The target is a CBS domain-containing protein from Asticcacaulis: MHVKDIMSADFKFARPQTTLREAAVLMRDGDYGYLPIGDSEKLKGAVTDRDIVIRAVAAGLSADTPVSEIMSESIIYCFEDDDIREAADMMKREQIRRLAVLNDAKRLVGIITLGDIARADEQRLAGEIELQVAQPA

The starting nanobody, numbered sequentially along its chain, is: EVQLVESGGGLVQPGGSLRLSCAASGFTGLILSMSWVRQAPGKGLEWIGRITVIKQTYYNPSLQSLVTISRDNSKNTLYLQMNSLRAEDTATYYCARGIFSDIEDMDYWGQGTTVTVSS

Folding the sequences together gives this model.
Amino acid sequence: MHVKDIMSADFKFARPQTTLREAAVLMRDGDYGYLPIGDSEKLKGAVTDRDIVIRAVAAGLSADTPVSEIMSESIIYCFEDDDIREAADMMKREQIRRLAVLNDAKRLVGIITLGDIARADEQRLAGEIELQVAQPA
Amino acid sequence: EVQLVESGGGLVQPGGSLRLSCAASGFTGLILSMSWVRQAPGKGLEWIGRITVIKQTYYNPSLQSLVTISRDNSKNTLYLQMNSLRAEDTATYYCARGIFSDIEDMDYWGQGTTVTVSS
Repeated sequence: MHVKDIMSADFKFARPQTTLREAAVLMRDGDYGYLPIGDSEKLKGAVTDRDIVIRAVAAGLSADTPVSEIMSESIIYCFEDDDIREAADMMKREQIRRLAVLNDAKRLVGIITLGDIARADEQRLAGEIELQVAQPA
Repeated sequence: EVQLVESGGGLVQPGGSLRLSCAASGFTGLILSMSWVRQAPGKGLEWIGRITVIKQTYYNPSLQSLVTISRDNSKNTLYLQMNSLRAEDTATYYCARGIFSDIEDMDYWGQGTTVTVSS
């Protein structure tokens, strides 16, 4: 099972100059807490809703502050053709719950979460149980 | 009017250390991301590193082991600590405001302070 089989391709992508207010609106309207940051050709960073609370609100930064002031620029990513176990191992090693997903041209094509992997594993296990129950005993 | 003023330059022997300062004035509120940039004689501008308002630092990989950037937000002052200086570190050192290493996108520049590393 490859990352592209279970990743979210419906994500928002914002620029470094995007304000915290705008980022929060994107997160609210897209109902997820991870926003990759960059231009049309290169991923430059990422910001989470927790980053906004802990790094910006706690520091007294205004909502008009650019996300580049608080984003993480050490981006951990995987490729869309990677096995989902490799993505999970990377999340474990780096202690993160989300990865940017790139294609062969190193362009952002999706986001994969620990929850995506867990749901896919539960569906696989449920399918195996259904096959066993359907077999003549 | 926004002003950035560097200080702390001078003559230093090889292997020595210097700490440069950049005092900022004329801003309403906190200064956001700031960079250090240098220009050796007869050469182009070289980005050294950047520090965000929350003190996250990013460095030019070729200089990362030689420099440390810090800031004191209560004084609106940035610092550049340089260690193990070499003759090739002789340059004019500037502070500038900008988000990334793209020197073309920096909108405020100091006048620079000169560091000479010589025996």

All structures and changes in binding described here are computed predictions, and none has been confirmed by measurement.

The R50Y/Y58V/F100Y edits of the first round are predicted to compromise affinity for the target. In the starting binder, R50 of CDR2 forms a salt bridge with target E73, Y58 lies against E73 and hydrogen-bonds to the M71 backbone, and F100 of CDR3 rests on target P16, K44 and M71. The variant cannot be placed reliably on the target. Loss of the charge pair is a plausible cause, although the edits are not separated. The starting sequence remains the working design.

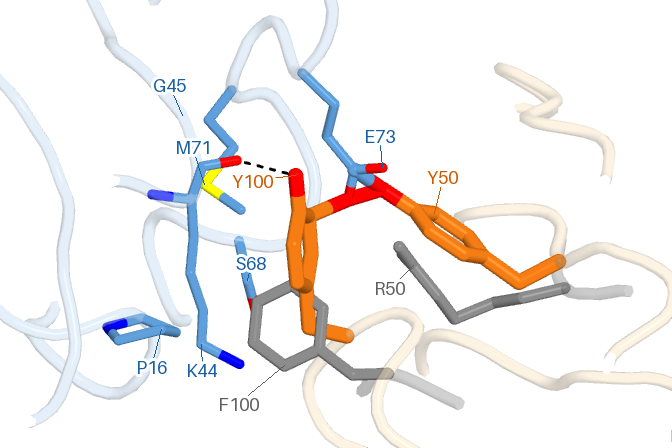
Binder edits F100Y and R50Y, with old side chains in gray, new ones in orange, and target residues including P16, K44, M71 and E73 in blue. Here and below, any dashes link polar atoms that lie close in one sampled model; a bond that most other predictions lack is treated as absent in the text.

V53L, in CDR2, makes predicted binding weaker. The valine sits against target L61 and E69, and its backbone hydrogen-bonds to E69. Leucine is also hydrophobic but is longer and branches farther from the backbone, which may fit poorly in the interface as it stands. No dependable model of the complex emerges to test this, and the edit is set aside.

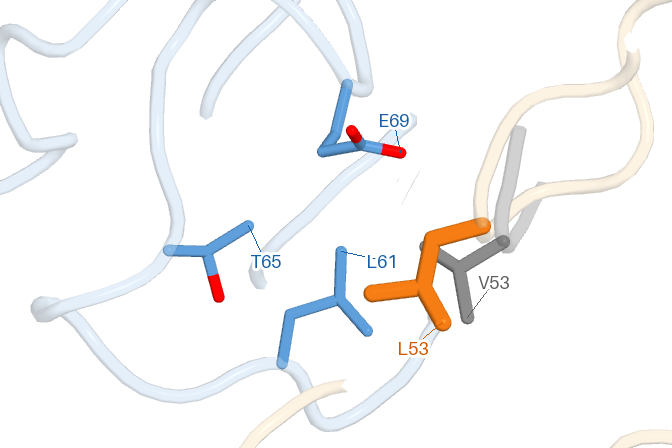
Binder edit V53L beside target L61, T65 and E69.

Set against the working design, the CDR2 edit Y58K is predicted to match it. Lysine gives up the tyrosine's hydrogen bond to the target M71 backbone and only grazes E73, despite their opposite charges. Meanwhile, binder I99 shifts from target Q17 to S68. The tyrosine's hydrogen bond therefore appears dispensable, but lysine brings no advantage and is not adopted.

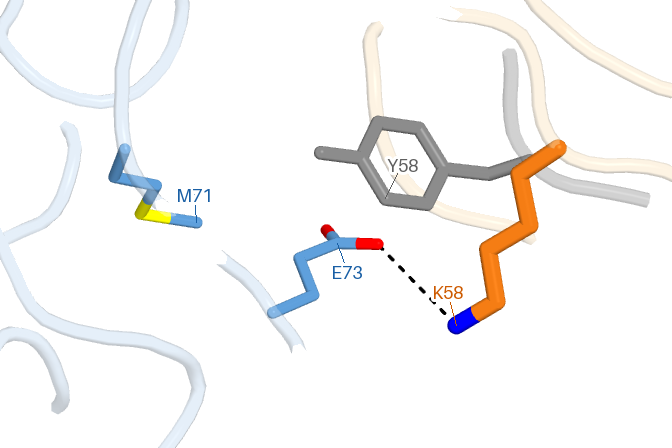
Binder edit Y58K with target M71 and E73.

The L32N/F100N variant seems, by prediction, to bind less strongly than the working design. L32 in CDR1 leans on target P66 and E69, while F100 covers target P16, K44 and M71. Small polar amides are probably poor substitutes for these hydrophobic side chains, though the variant's binding mode is uncertain and neither edit can be singled out. Both are discarded.

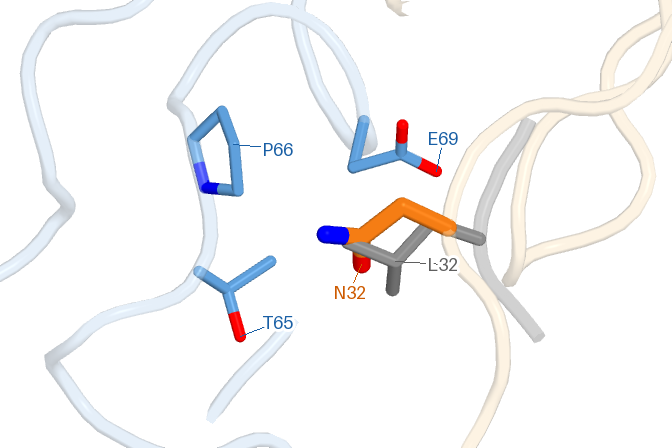
Binder edit L32N near target T65, P66 and E69.

Q56M, in CDR2, is predicted to enhance affinity. Glutamine only brushes target R55, E69, I70 and M71, whereas methionine settles against R55 and I70. Its flexible, nonpolar side chain plausibly suits the isoleucine and the aliphatic stem of the arginine. CDR3 also engages further: binder I99 gains contact with target P66 and a backbone hydrogen bond to S68, and binder F100 reaches target E73. Q56M enters the working design.

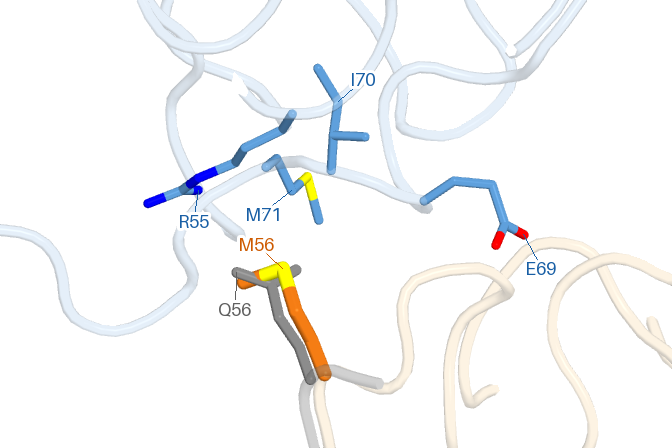
Binder edit Q56M among target R55, E69, I70 and M71.

The computed effect of L30K/L32P/K55G on this binder is to lower affinity sharply. Neither L30 in CDR1 nor K55 in CDR2 touches the target consistently, so the only direct contacts at stake are those of L32 with target P66 and E69. Proline restricts a backbone and glycine loosens it, so altered loop shapes may also contribute. The variant finds no well-defined placement and is dropped.

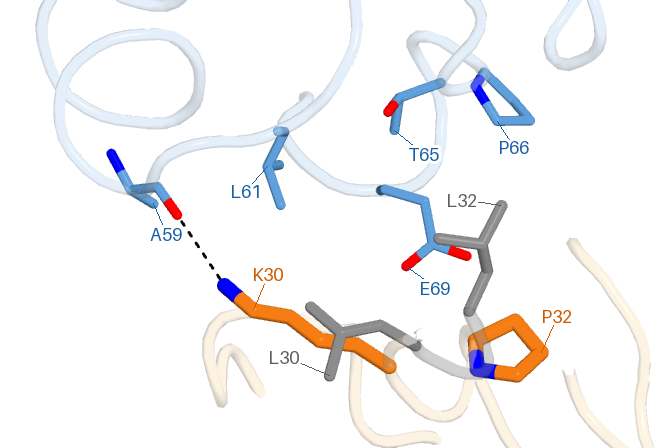
Binder edits L32P and L30K with target A59, L61, T65, P66 and E69.

In the next round, V53L/Y58F/F100T boosts predicted affinity. Each edited position actually loses contacts. L53 keeps only its backbone hydrogen bond to target E69, F58 stays against target E73 but lacks the hydroxyl that bonded to M71, and T100 retains only target P16. The gains lie farther along CDR3, where S101 hydrogen-bonds to target E73, and D102 and D105 form salt bridges with target K42 and K44, respectively.

A smaller residue at position 100 may let the loop bring its acidic groups up to these lysines, although no variant isolates that effect. Since V53L alone was unfavorable, leucine is either helped by its new context or carried by the other edits. All three join the working design.

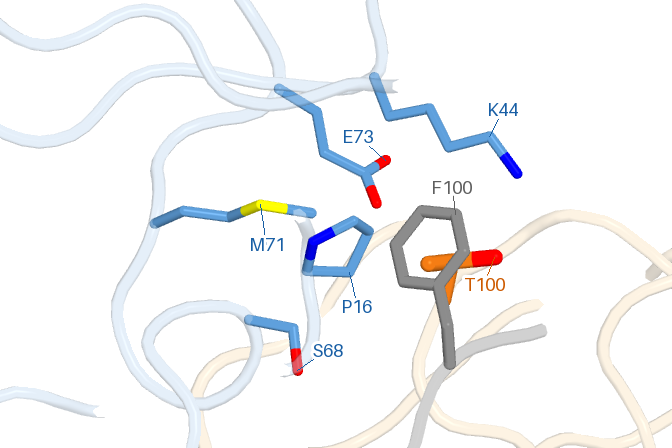
Binder edit F100T with target P16, K44, S68, M71 and E73.

T52N/L53V/I99F makes modelled binding much weaker. In CDR2, N52 preserves the threonine's contacts with target E69, and V53 again lies against target L61 and E69. In CDR3, F99 keeps most of the isoleucine's contacts but loses target P16. Elsewhere, binder T100 gains target K44, while binder I54 and M56 part from target L61 and I70, respectively. These hydrophobic losses may matter, but they do not fully explain so large a decline. The working design is unchanged.

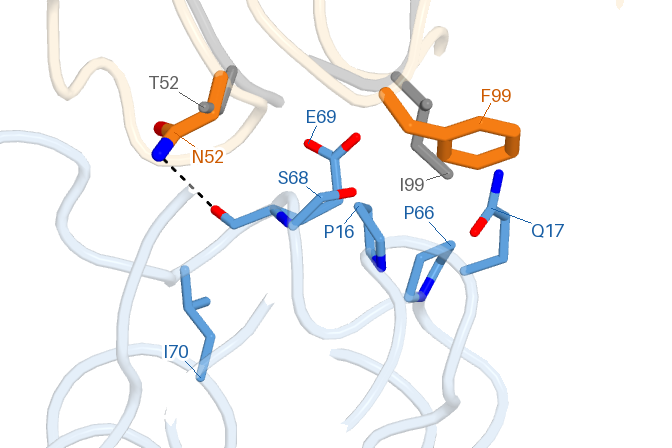
Binder edits I99F and T52N with target P16, Q17, P66, S68, E69 and I70.

Compared with the working design, the CDR1 edit S33H is predicted to underperform by a wide margin. Serine hydrogen-bonds to target E69 through both its backbone and its hydroxyl. An imidazole ring is probably too bulky to reproduce this close arrangement around the carboxylate, though the variant yields no trustworthy complex to inspect. Serine is retained.

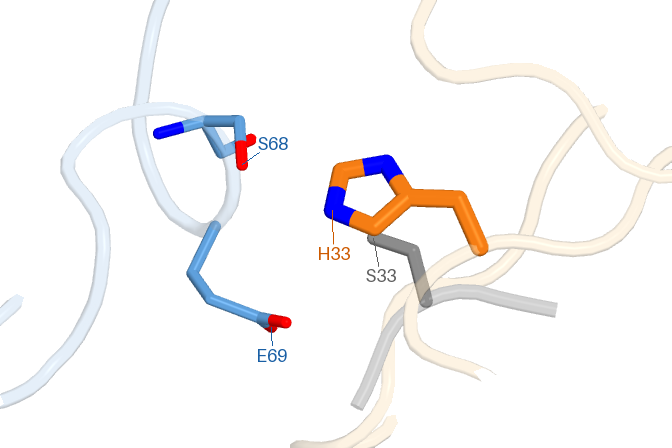
Binder edit S33H beside target S68 and E69.

The T52N/S101T variant is expected to bind far less strongly than the working design. Before the edits, binder T52 rests on target E69 and bonds to its backbone, and binder S101 bonds to target E73. Both replacements can still form hydrogen bonds, so the difficulty may be one of shape. With the variant's position on the target unresolved, this remains conjecture, and neither edit is kept.

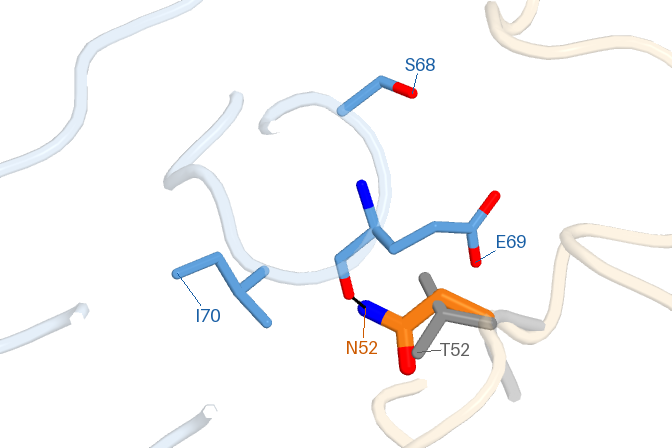
Binder edit T52N near target S68, E69 and I70.

R50Q/I99R/D102F seems to diminish computed affinity greatly. In the working design, R50 pairs with target E73 and bonds to the S68 backbone, I99 lies against target P16, Q17 and P66, and D102 pairs with target K42 and K44. The edits remove charges that complement the target and put a new charge beside its prolines. Any of these changes could be costly, and no clear bound structure distinguishes among them. The set is rejected.

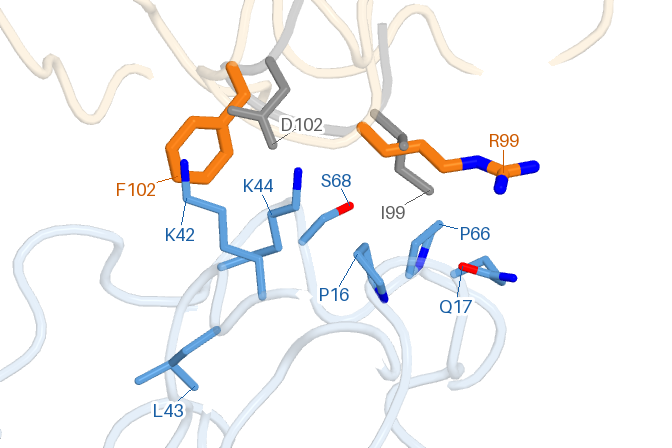
Binder edits I99R and D102F with target residues including P16, Q17, K42, K44 and P66.

What L32I/D105E does to this binder is lower its predicted affinity substantially. In CDR1, I32 keeps target E69 but loses P66. In CDR3, E105 preserves the salt bridge with target K44, but the longer side chain brings its negative charge close to target D39. Binder I99 also loses target P66, and binder D102 loses target K42. Poorer packing and charge repulsion may thus combine, even though both edits are chemically conservative. Neither is carried forward.

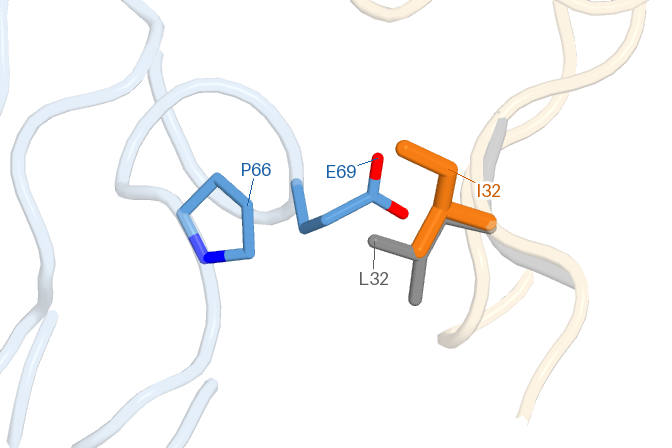
Binder edit L32I beside target P66 and E69.

The I54L edit in CDR2 severely compromises predicted affinity. Isoleucine at this stage contacts target R55 and L61, whereas leucine leaves R55 and lies against A59 and L61. Nearby, binder T52 loses its hydrogen bond to the target E69 backbone. Because the two side chains are isomers, the result suggests that the branching of isoleucine helps to seat the loop. I54 stays.

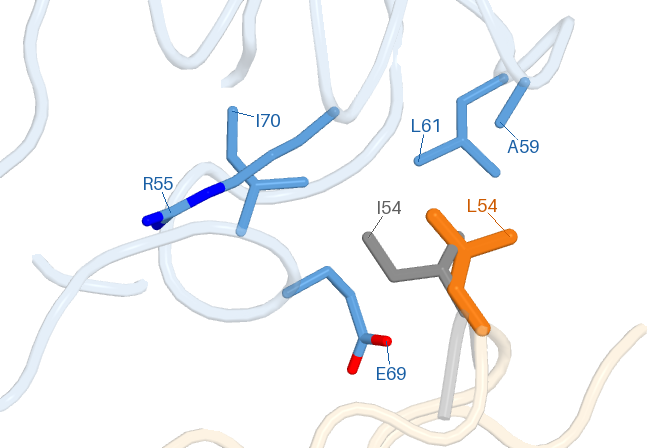
Binder edit I54L with target R55, A59, L61, E69 and I70.

M56Q/T100S makes computed binding far weaker. The restored glutamine hydrogen-bonds to the target M71 backbone but gives up methionine's contacts with target R55 and I70. S100 loses target P16 and only skims K44, and binder T52 again loses its bond to the target E69 backbone. This agrees with the earlier preference for methionine at position 56, although removing the threonine's methyl group may share the blame. Both edits are discarded.

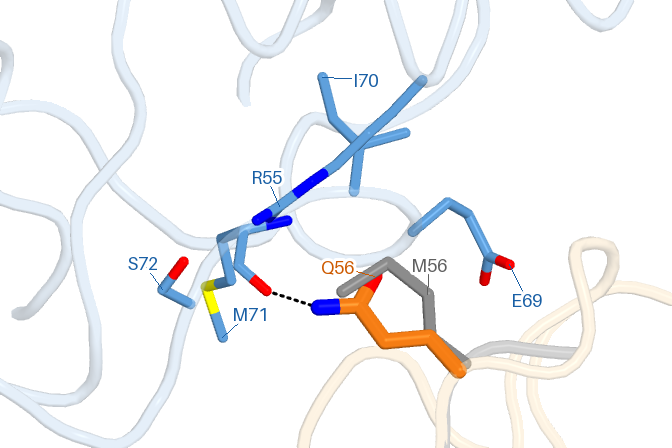
Binder edit M56Q among target R55, E69, I70, M71 and S72.

Set against the working design, L30P/I99L is predicted to outperform it. Position 30 in CDR1 makes no lasting target contact as either residue. In CDR3, L99 reproduces the isoleucine's contacts with target P16, Q17 and P66 and its backbone hydrogen bond to S68, while binder T100 gains target K44. Leucine may fit slightly differently, or proline may stiffen CDR1 usefully, but the contacts do not reveal which edit is responsible. Both enter the working design.

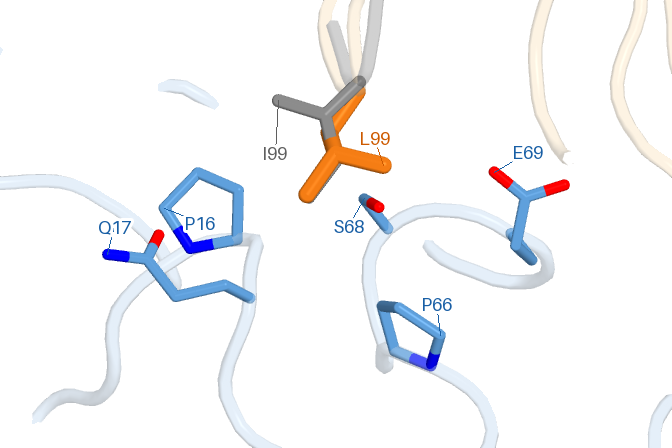
Binder edit I99L with target P16, Q17, P66, S68 and E69.

The L32A/S33Y/S101N variant appears in the predictions to bind much less strongly than the working design. Alanine shortens the side chain that meets target P66 and E69, tyrosine places a large ring where serine bonds to E69, and asparagine changes the group that bonds to target E73. No credible arrangement of the complex is obtained. Crowding at position 33 would be consistent with S33H, but it is not isolated here, and the set is dropped.

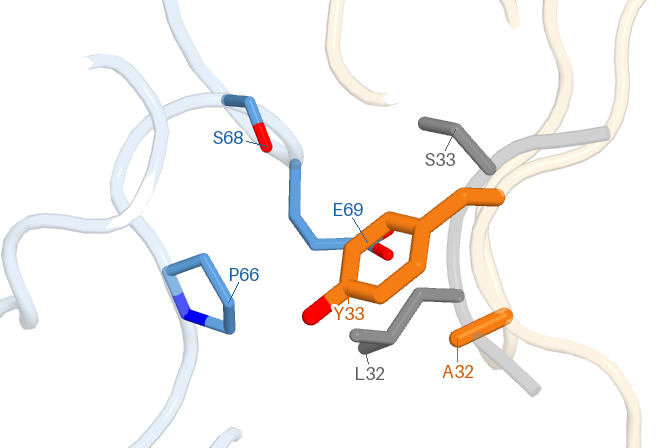
Binder edits S33Y and L32A near target P66, S68 and E69.

L32H/T52N/M56Y is predicted to diminish affinity markedly. H32 still meets target P66 and E69. N52 keeps the bond to the target E69 backbone but no longer rests against that residue, and Y56 loses target I70 and scarcely reaches R55. Binder R50 loses its bond to target S68 and binder F58 leaves target E73, while in CDR3 T100 trades target K44 for M71 and S101 adds a backbone bond to target E73. The losses cluster in CDR2, suggesting a poorly seated loop. The working design is retained.

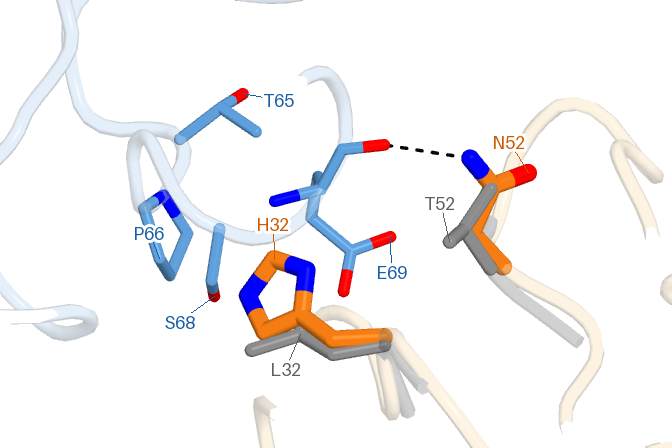
Binder edits L32H and T52N with target T65, P66, S68 and E69.

The modelled effect of I54S/F58Y/T100Y is to lower affinity steeply. Serine removes the hydrophobic side chain that meets target R55 and L61, Y58 returns a hydroxyl to the ring beside target E73, and Y100 puts an aromatic ring where threonine touches target P16 and K44. The sensitivity of position 54 and renewed bulk in CDR3 are both plausible causes, but the variant's placement is too uncertain to decide. None of the edits is kept.

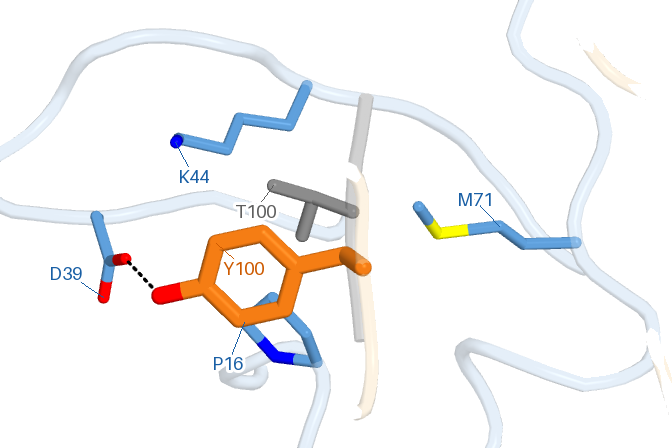
Binder edit T100Y with target P16, D39, K44 and M71.

The best design overall carries L30P/V53L/Q56M/Y58F/I99L/F100T. It is predicted to bind far better than the starting nanobody, with moderate confidence in its modelled interface. Its sequence is: EVQLVESGGGLVQPGGSLRLSCAASGFTGPILSMSWVRQAPGKGLEWIGRITLIKMTFYNPSLQSLVTISRDNSKNTLYLQMNSLRAEDTATYYCARGLTSDIEDMDYWGQGTTVTVSS

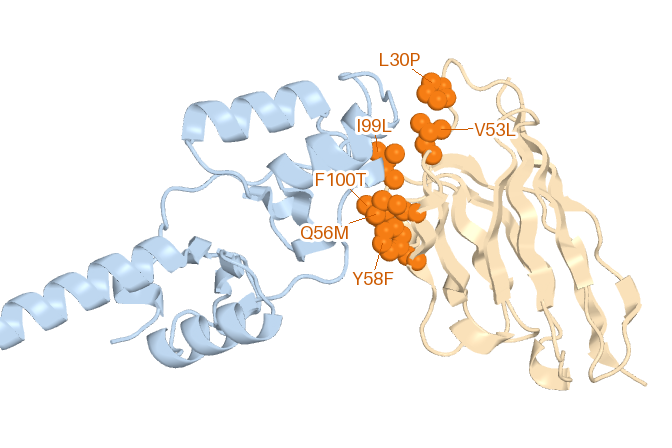
The whole final complex, with the target in pale blue, the binder in pale orange, and side chains that differ from the start as orange spheres.

For this target, the predictions favor a binder that holds target E69 and E73 with closely fitted polar groups. The small hydroxyl residues S33 and T52 and the backbone at binder position 53 engage E69, while binder R50, S101 and F58 meet E73 with a positive charge, a hydroxyl and a ring. Around this center they favor nonpolar side chains of particular shapes: L32 against target P66, I54 against target R55 and L61, M56 against target R55 and I70, and L99 against target P16, Q17 and P66. In CDR3, the favored combination is a compact threonine at position 100 with aspartates at 102 and 105 facing target K42 and K44.

The predictions argue most directly against bulk at binder position 33, leucine at 54 and glutamine at 56. With less certainty, because the edits come in groups, they also disfavor asparagine at 52, replacing L32, removing the charges at 50 and 102, and lengthening the acid at 105 toward target D39. The designs they favor match this surface in side-chain length and branching as well as in charge and hydrophobicity.